Student: Which surface of the target, the transcription antitermination protein NusB, does this 92-residue minibinder cover?

The target sequence is: MHRAGLIPAGGAAASVTSVPGFGTRREAREDALAVLYEAEIAGGSSQEALGRRAVPPSDYAVEIALGVDADRERLDGLLRSHLVGWRLERLAVVDRALARMAAWELAHRDDVPTGVVLSEAVALATQYCGGDSPRFLNGVLRAVADEVRGIT

The starting binder is: GSVTLDDLKERIQNRAVLAGFALRELERHGAPKKKIKKMKKLVKAYRKAMKALAKIDTVADISEEDRELLRRVPEIVGDPELAREVEEALSQ

The two are predicted to dock like this:
Amino acid sequence: MHRAGLIPAGGAAASVTSVPGFGTRREAREDALAVLYEAEIAGGSSQEALGRRAVPPSDYAVEIALGVDADRERLDGLLRSHLVGWRLERLAVVDRALARMAAWELAHRDDVPTGVVLSEAVALATQYCGGDSPRFLNGVLRAVADEVRGIT
Amino acid sequence: GSVTLDDLKERIQNRAVLAGFALRELERHGAPKKKIKKMKKLVKAYRKAMKALAKIDTVADISEEDRELLRRVPEIVGDPELAREVEEALSQ
Repeated sequence: MHRAGLIPAGGAAASVTSVPGFGTRREAREDALAVLYEAEIAGGSSQEALGRRAVPPSDYAVEIALGVDADRERLDGLLRSHLVGWRLERLAVVDRALARMAAWELAHRDDVPTGVVLSEAVALATQYCGGDSPRFLNGVLRAVADEVRGIT
Repeated sequence: GSVTLDDLKERIQNRAVLAGFALRELERHGAPKKKIKKMKKLVKAYRKAMKALAKIDTVADISEEDRELLRRVPEIVGDPELAREVEEALSQ
């Protein structure tokens, strides 16, 4: 599959970028995080933030962003029950958006392994949140996963 | 009112996050190398400011080196409003 000069599409390697598990869902999570973040900064909905983008993100990014909005109360409840010593409102905006997205995947996408959701959330927290956020969010999200998916 | 040190930390973090998203979009869409290099410089400047601010609890604790760093970031990113906010925070 890696033979560039022999690809039936005549060297247009666009199909290579759609390898499952690489790029498509990781990019979708980054795009969803951006939408959720912008929606919160603007004080509006993810739908409004999506409407402002010149190029729509992938279907999975849209599903995450709208899904988080639609299930906001439940996701926030899950997060609050596991935020020991902290209030959800005191998290940085990007930390809260990331936590909501990961909680949504844990609650709604059983086809995505728990380890993948957590590792992707830690990677994004490392990139965008900084400090102790990756360790903190991993702990909170592991507890959410245990609640919604069971320990075993 | 006036921009506090905590306000400045939040405002710089927000700019860093948005710049990071913008850099990713440039890279994904194959923007010219010159544009990507310029955006990387902005992201780097914001992140250096965040790192300097993270170790500071009060304005009195800010070293002259960190004051110089914080003043240069608005010039590097071309943001006069941030320059004003930095000076307000540093004058507390």

Tutor: It covers a mostly helical surface. The target's Leu33, Ala34, Tyr37, Val94 and Tyr128 form a largely nonpolar patch, beside a charged area made of Glu27, Glu30, Asp31 and Arg53. The binder's first helix lays Val17, Leu18 and Phe21 on the patch and points Arg24 and Arg28 at the acidic residues. All the structures and binding outcomes we discuss come from a structure prediction model, not from measurement.

Student: Let's call the best design so far the reference. Is a variant with methionine in place of the binder's Gly20 likely to gain or lose affinity?

Tutor: It is predicted to gain affinity. Glycine, in the first helix, has no side chain and only grazes the target's Tyr128. Methionine rests against that tyrosine, probably burying aromatic surface that glycine leaves uncovered. This variant becomes the reference.

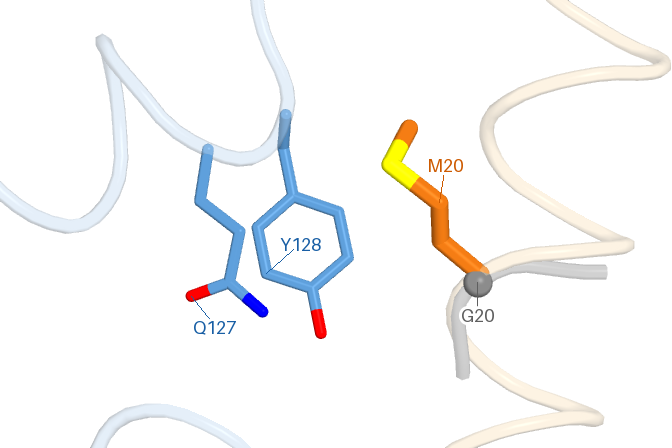
Methionine in place of Gly20, near the target's Gln127 and Tyr128, with the old residue gray, the new one orange and target residues blue. These views use one predicted model apiece and draw its polar contacts as dashes; the text counts only contacts that most of the models share.

Student: Should asparagine in place of the binder's Arg28 go into affinity maturation?

Tutor: It is optional, as predicted binding is about the same. In the reference, this first-helix arginine forms a salt bridge with the target's Asp31 but also lies near its positive Arg53. Asparagine hardly reaches Asp31, so losing an attraction may be offset by losing a repulsion. The reference keeps arginine.

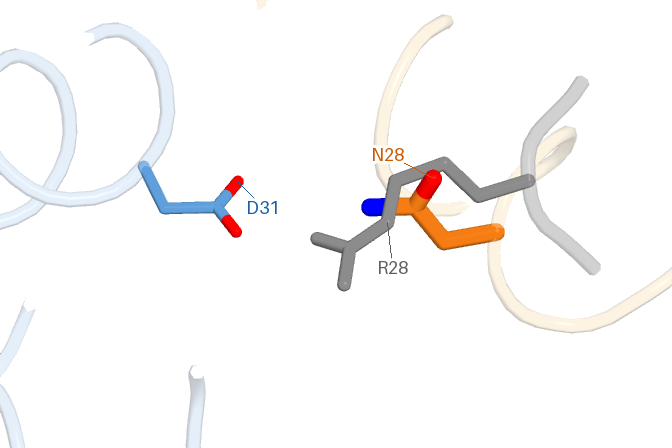
Asparagine in place of Arg28, with the target's Asp31.

Student: With asparagine in place of Met20 and histidine in place of Arg24, is the binder a weaker or stronger partner?

Tutor: Far weaker, the model predicts. Asn20 still lies against the target's Tyr128, though it is shorter and more polar than methionine. Arg24, one helical turn along, has salt bridges to the target's Glu30 and Asp31 and a hydrogen bond to the backbone of Glu27. Histidine touches Glu27 and hydrogen bonds to Glu30, but the salt bridges go. Either replacement could be responsible, and neither is kept.

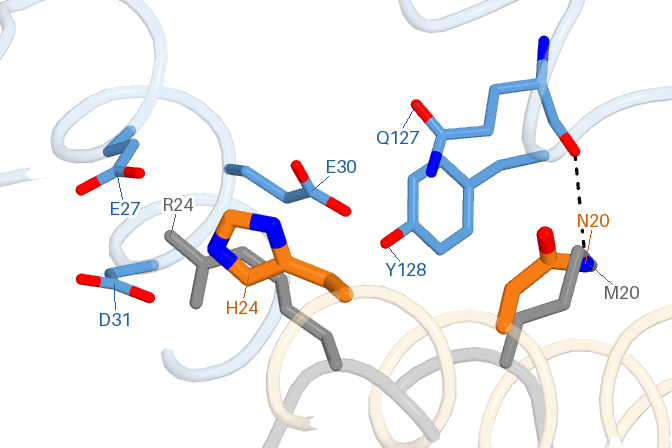
Asparagine in place of Met20 and histidine in place of Arg24, with the target's Glu27, Glu30, Asp31 and Tyr128.

Student: Would you expect proline in place of the binder's Arg47 to raise or lower affinity?

Tutor: The prediction is a large loss. Arg47 reaches from the second helix to hydrogen bond with the backbone of the target's Gln127, whereas proline makes no lasting contact. The binder's Gln13 gains a bond to the target's Cys129 backbone, and Met20 now meets Gln127, but these do not compensate. Proline lacks the amide hydrogen used in helical bonding, so it may disturb this helix. Arginine stays.

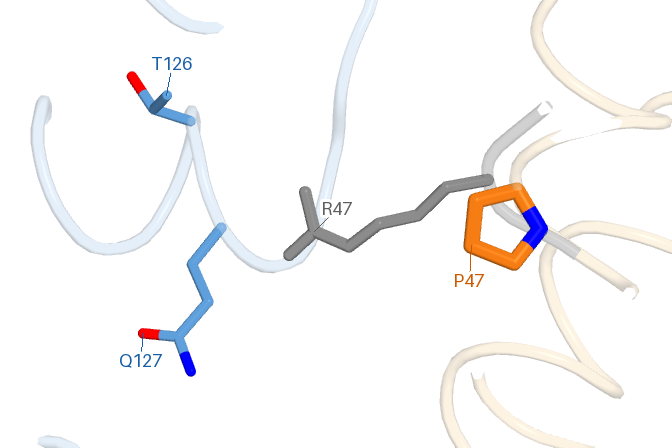
Proline in place of Arg47, with the target's Thr126 and Gln127.

Student: Is lysine in place of that same Arg47 worth taking forward?

Tutor: It is optional, since modelled binding seems unaffected. Lysine only brushes the target's Gln127, so arginine's hydrogen bond looks dispensable. That suggests proline's cost comes from something else, such as backbone strain or the missing positive charge. The reference is unchanged.

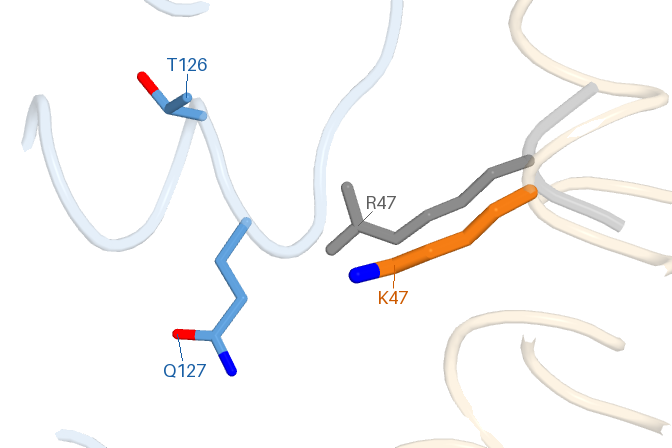
Lysine in place of Arg47, with the target's Thr126 and Gln127.

Student: Does lysine in place of Gln13, together with lysine in place of the binder's own Glu27, make a weaker or stronger partner?

Tutor: Stronger, by the prediction. Both sit in the binder's first helix. Gln13 leans on the target's Val94, while Lys13 lies along Ala92, Val94 and Cys129, forms a salt bridge with Asp95 and hydrogen bonds to the Cys129 backbone. The backbone of the binder's Asn14 also gains a bond to the target's Tyr37.

Binder position 27 has no persistent contact before or after. The contacts thus point to Lys13, but reversing a charge near an acidic surface could help too, and this variant cannot separate the effects. Both lysines enter the reference.

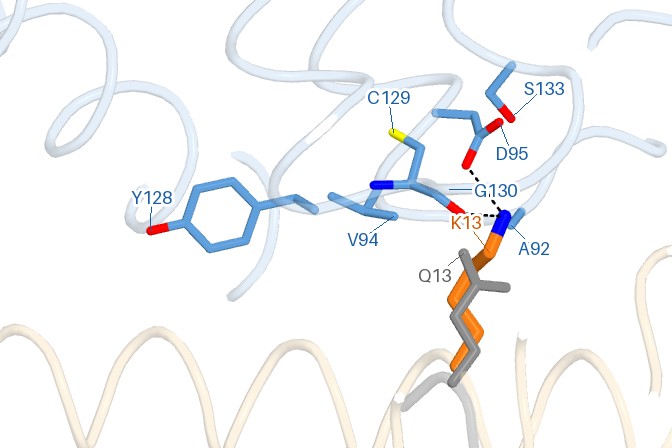
Lysine in place of Gln13, with target residues including Ala92, Val94, Asp95 and Cys129.

Student: Is affinity likely to rise or fall with asparagine in place of the binder's Arg24?

Tutor: It is predicted to fall sharply. Asparagine hydrogen bonds to the target's Glu30, but gives up arginine's packing there, its salt bridges to Glu30 and Asp31, and its bond to the Glu27 backbone. The binder's Asn14 also loses its backbone bond to the target's Tyr37. Asparagine seems too short to span the acidic area, and Arg24 is retained.

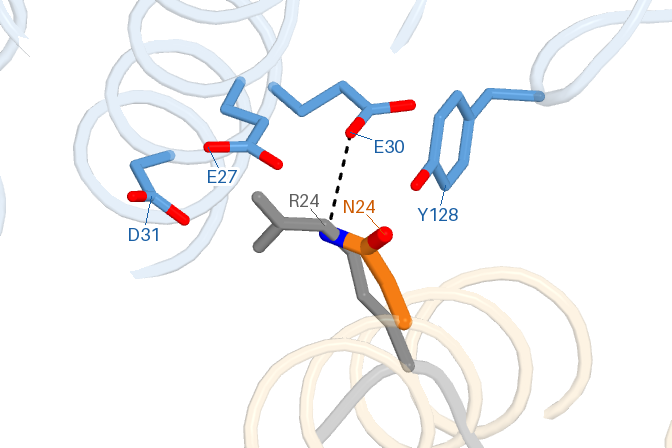
Asparagine in place of Arg24, with the target's Glu27, Glu30, Asp31 and Tyr128.

Student: Should glycine go back in place of the binder's Met20?

Tutor: No, it is expected to undermine binding. Close packing on the target's Tyr128 dwindles to a faint touch, and the binder's Asn14 again loses its backbone bond to the target's Tyr37. Covering Tyr128 apparently still matters with the new lysines present, so methionine stays.

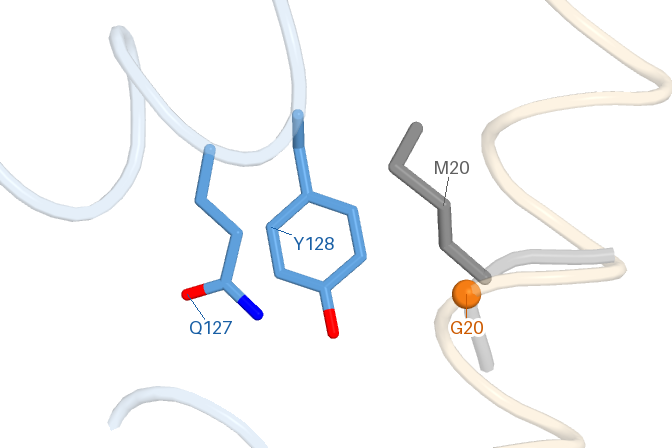
Glycine in place of Met20, with the target's Gln127 and Tyr128.

Student: And is the variant with isoleucine in place of Met20 weaker or stronger?

Tutor: Weaker, it appears from the model. Isoleucine sits against the target's Gln127 as well as Tyr128, so the contacts alone do not explain the loss. Perhaps flexible, unbranched methionine fits the ring better than a stiff, branched side chain. The reference keeps Met20.

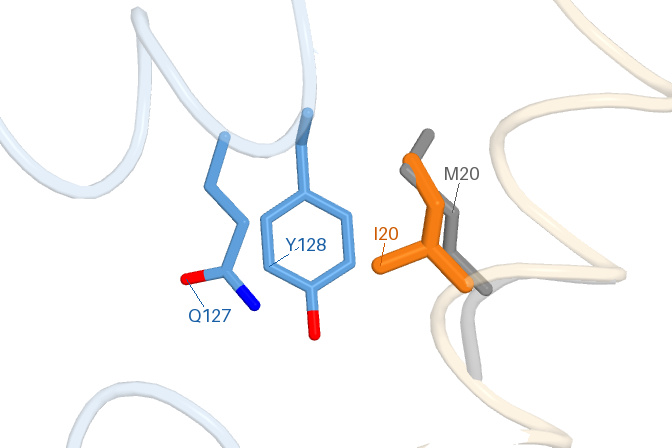
Isoleucine in place of Met20, with the target's Gln127 and Tyr128.

Student: How would you assess glutamine in place of the binder's Ala54, as a gain or a loss?

Tutor: Likely neither, as computed affinity holds. This second-helix alanine just skims the target's Gly131, in a loop, and glutamine does the same. The longer polar side chain seems to find no partner at this edge of the interface. Alanine remains.

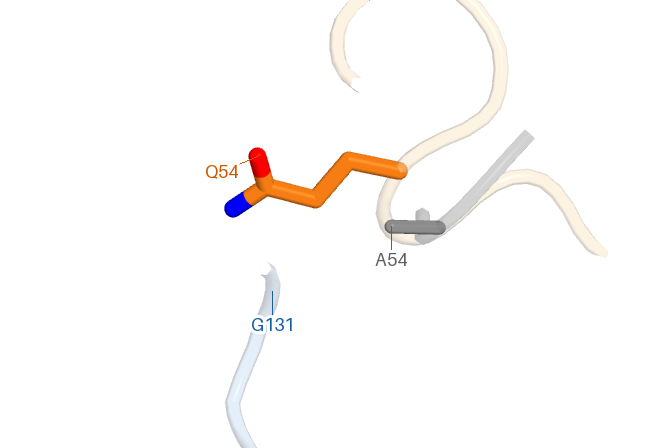
Glutamine in place of Ala54, with the target's Gly131.

Student: Does tyrosine in place of the binder's Arg28 belong in a maturation round?

Tutor: No, it is predicted to undermine binding badly. The salt bridge to the target's Asp31 disappears, tyrosine makes only glancing contact with the target's Glu27, and the binder shifts on the surface. Asparagine loses that bridge without apparent harm, so the likelier trouble is accommodating the bulky ring. The replacement is dropped.

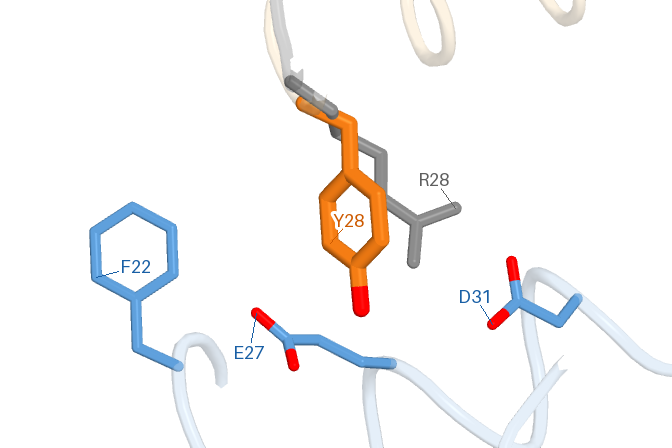
Tyrosine in place of Arg28, with the target's Phe22, Glu27 and Asp31.

Student: Is the binder a weaker or stronger partner with tyrosine in place of Lys13?

Tutor: Weaker, according to the prediction. Tyrosine still lies against the target's Ala92, Val94 and Cys129, but the salt bridge to Asp95 becomes a hydrogen bond, and the backbone bond moves from Cys129 to Gly130. New contacts between the binder's Arg28 and the target's Val55 and Pro56 do not make up the difference. A positive charge beside Asp95 seems valuable, and Lys13 stays.

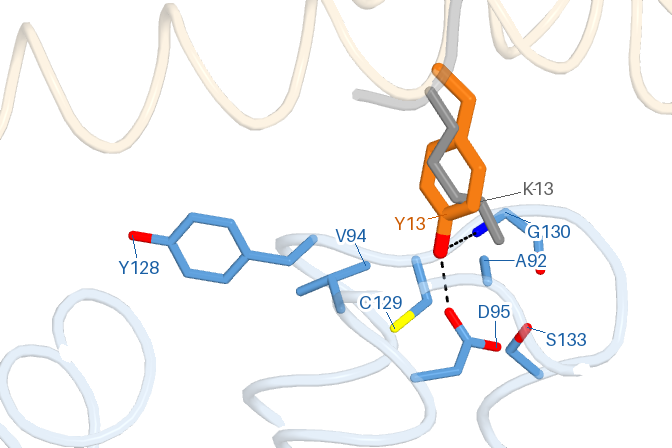
Tyrosine in place of Lys13, with target residues including Ala92, Val94, Asp95, Cys129 and Gly130.

Student: Is the variant with proline in place of the binder's Leu18 likely to gain or lose affinity?

Tutor: Likely to gain, the model says. Leucine and proline both press against the target's Tyr37, so the contacts offer no clear explanation. Proline's ring can sit well on an aromatic face, or it might adjust the first helix slightly. Since proline usually destabilizes helices, I would not generalize from this. The variant becomes the reference.

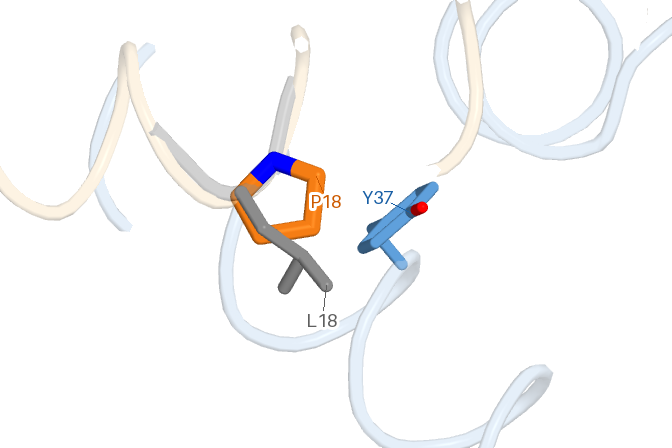
Proline in place of Leu18, with the target's Tyr37.

Student: Should isoleucine in place of the binder's Val17 be carried forward?

Tutor: No, predicted binding weakens. Valine, in the first helix, nestles against the target's Tyr37 and Val94. Isoleucine keeps those contacts and reaches Tyr128, while the binder's Arg28 gains bonds to the target's backbone at Val55 and Pro56. However, the binder's Lys13 comes away from the target's Ala92. The extra bulk may unsettle an already snug fit, and valine stays.

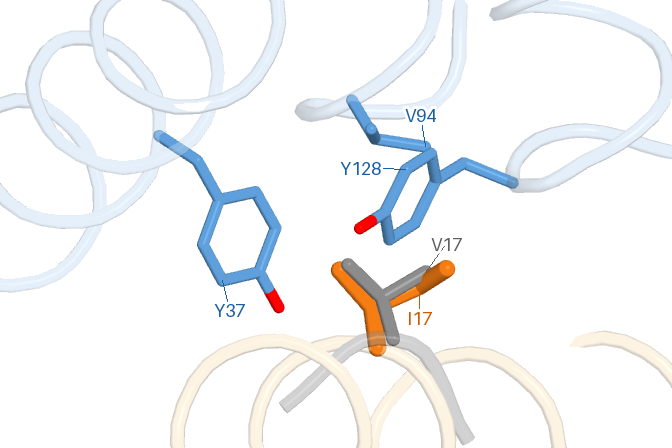
Isoleucine in place of Val17, with the target's Tyr37, Val94 and Tyr128.

Student: Does tyrosine in place of the binder's Arg24 give a weaker or stronger partner?

Tutor: Apparently neither, as the predictions are about level. Tyrosine forms no salt bridges, yet it keeps the bond to the target's Glu27 backbone, lies against Glu30 and Asp31, and hydrogen bonds to Asp31. The shorter asparagine and histidine engage neither Asp31 nor that backbone, so reach and hydrogen bonding may matter more here than charge. The reference keeps arginine.

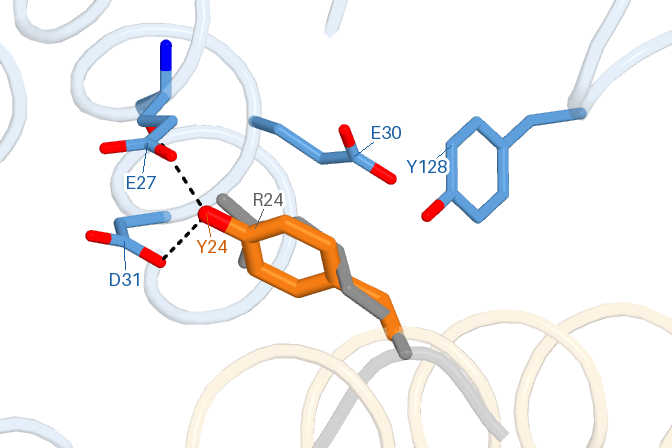
Tyrosine in place of Arg24, with the target's Glu27, Glu30, Asp31 and Tyr128.

Student: Which design comes out best overall?

Tutor: The one with lysine in place of Gln13, proline in place of Leu18, methionine in place of Gly20 and lysine in place of Glu27. It is predicted to bind far better than the starting design, and its interface is modelled with confidence.

Its sequence is: GSVTLDDLKERIKNRAVPAMFALRELKRHGAPKKKIKKMKKLVKAYRKAMKALAKIDTVADISEEDRELLRRVPEIVGDPELAREVEEALSQ

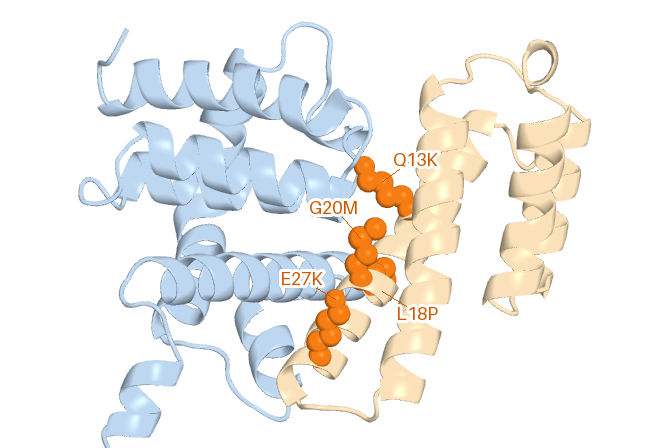
The final complex, with the target pale blue, the binder pale orange and the side chains that differ from the start as orange spheres.

Student: So what does this target want from a binder?

Tutor: The predictions favor an interface carried by the binder's first helix, with a nonpolar center. There, compact Val17 meets the target's Tyr37 and Val94, Pro18 meets Tyr37, and flexible Met20 covers Tyr128. The binder's Phe21 spans the target's Leu33, Ala34, Tyr37 and Tyr128, although no variant tests it.

On either side, they favor a long, positive side chain at binder position 13, facing the target's Asp95, and a long hydrogen bond donor at 24, arginine or tyrosine, that reaches the target's Asp31 and Glu27 backbone. The binder's edges allow some freedom, accepting asparagine at 28, lysine at 47 and glutamine at 54.

They argue against tyrosine at 13, isoleucine at 17, and glycine or isoleucine at 20, and most strongly against short asparagine at 24, bulky tyrosine at 28 and proline at 47.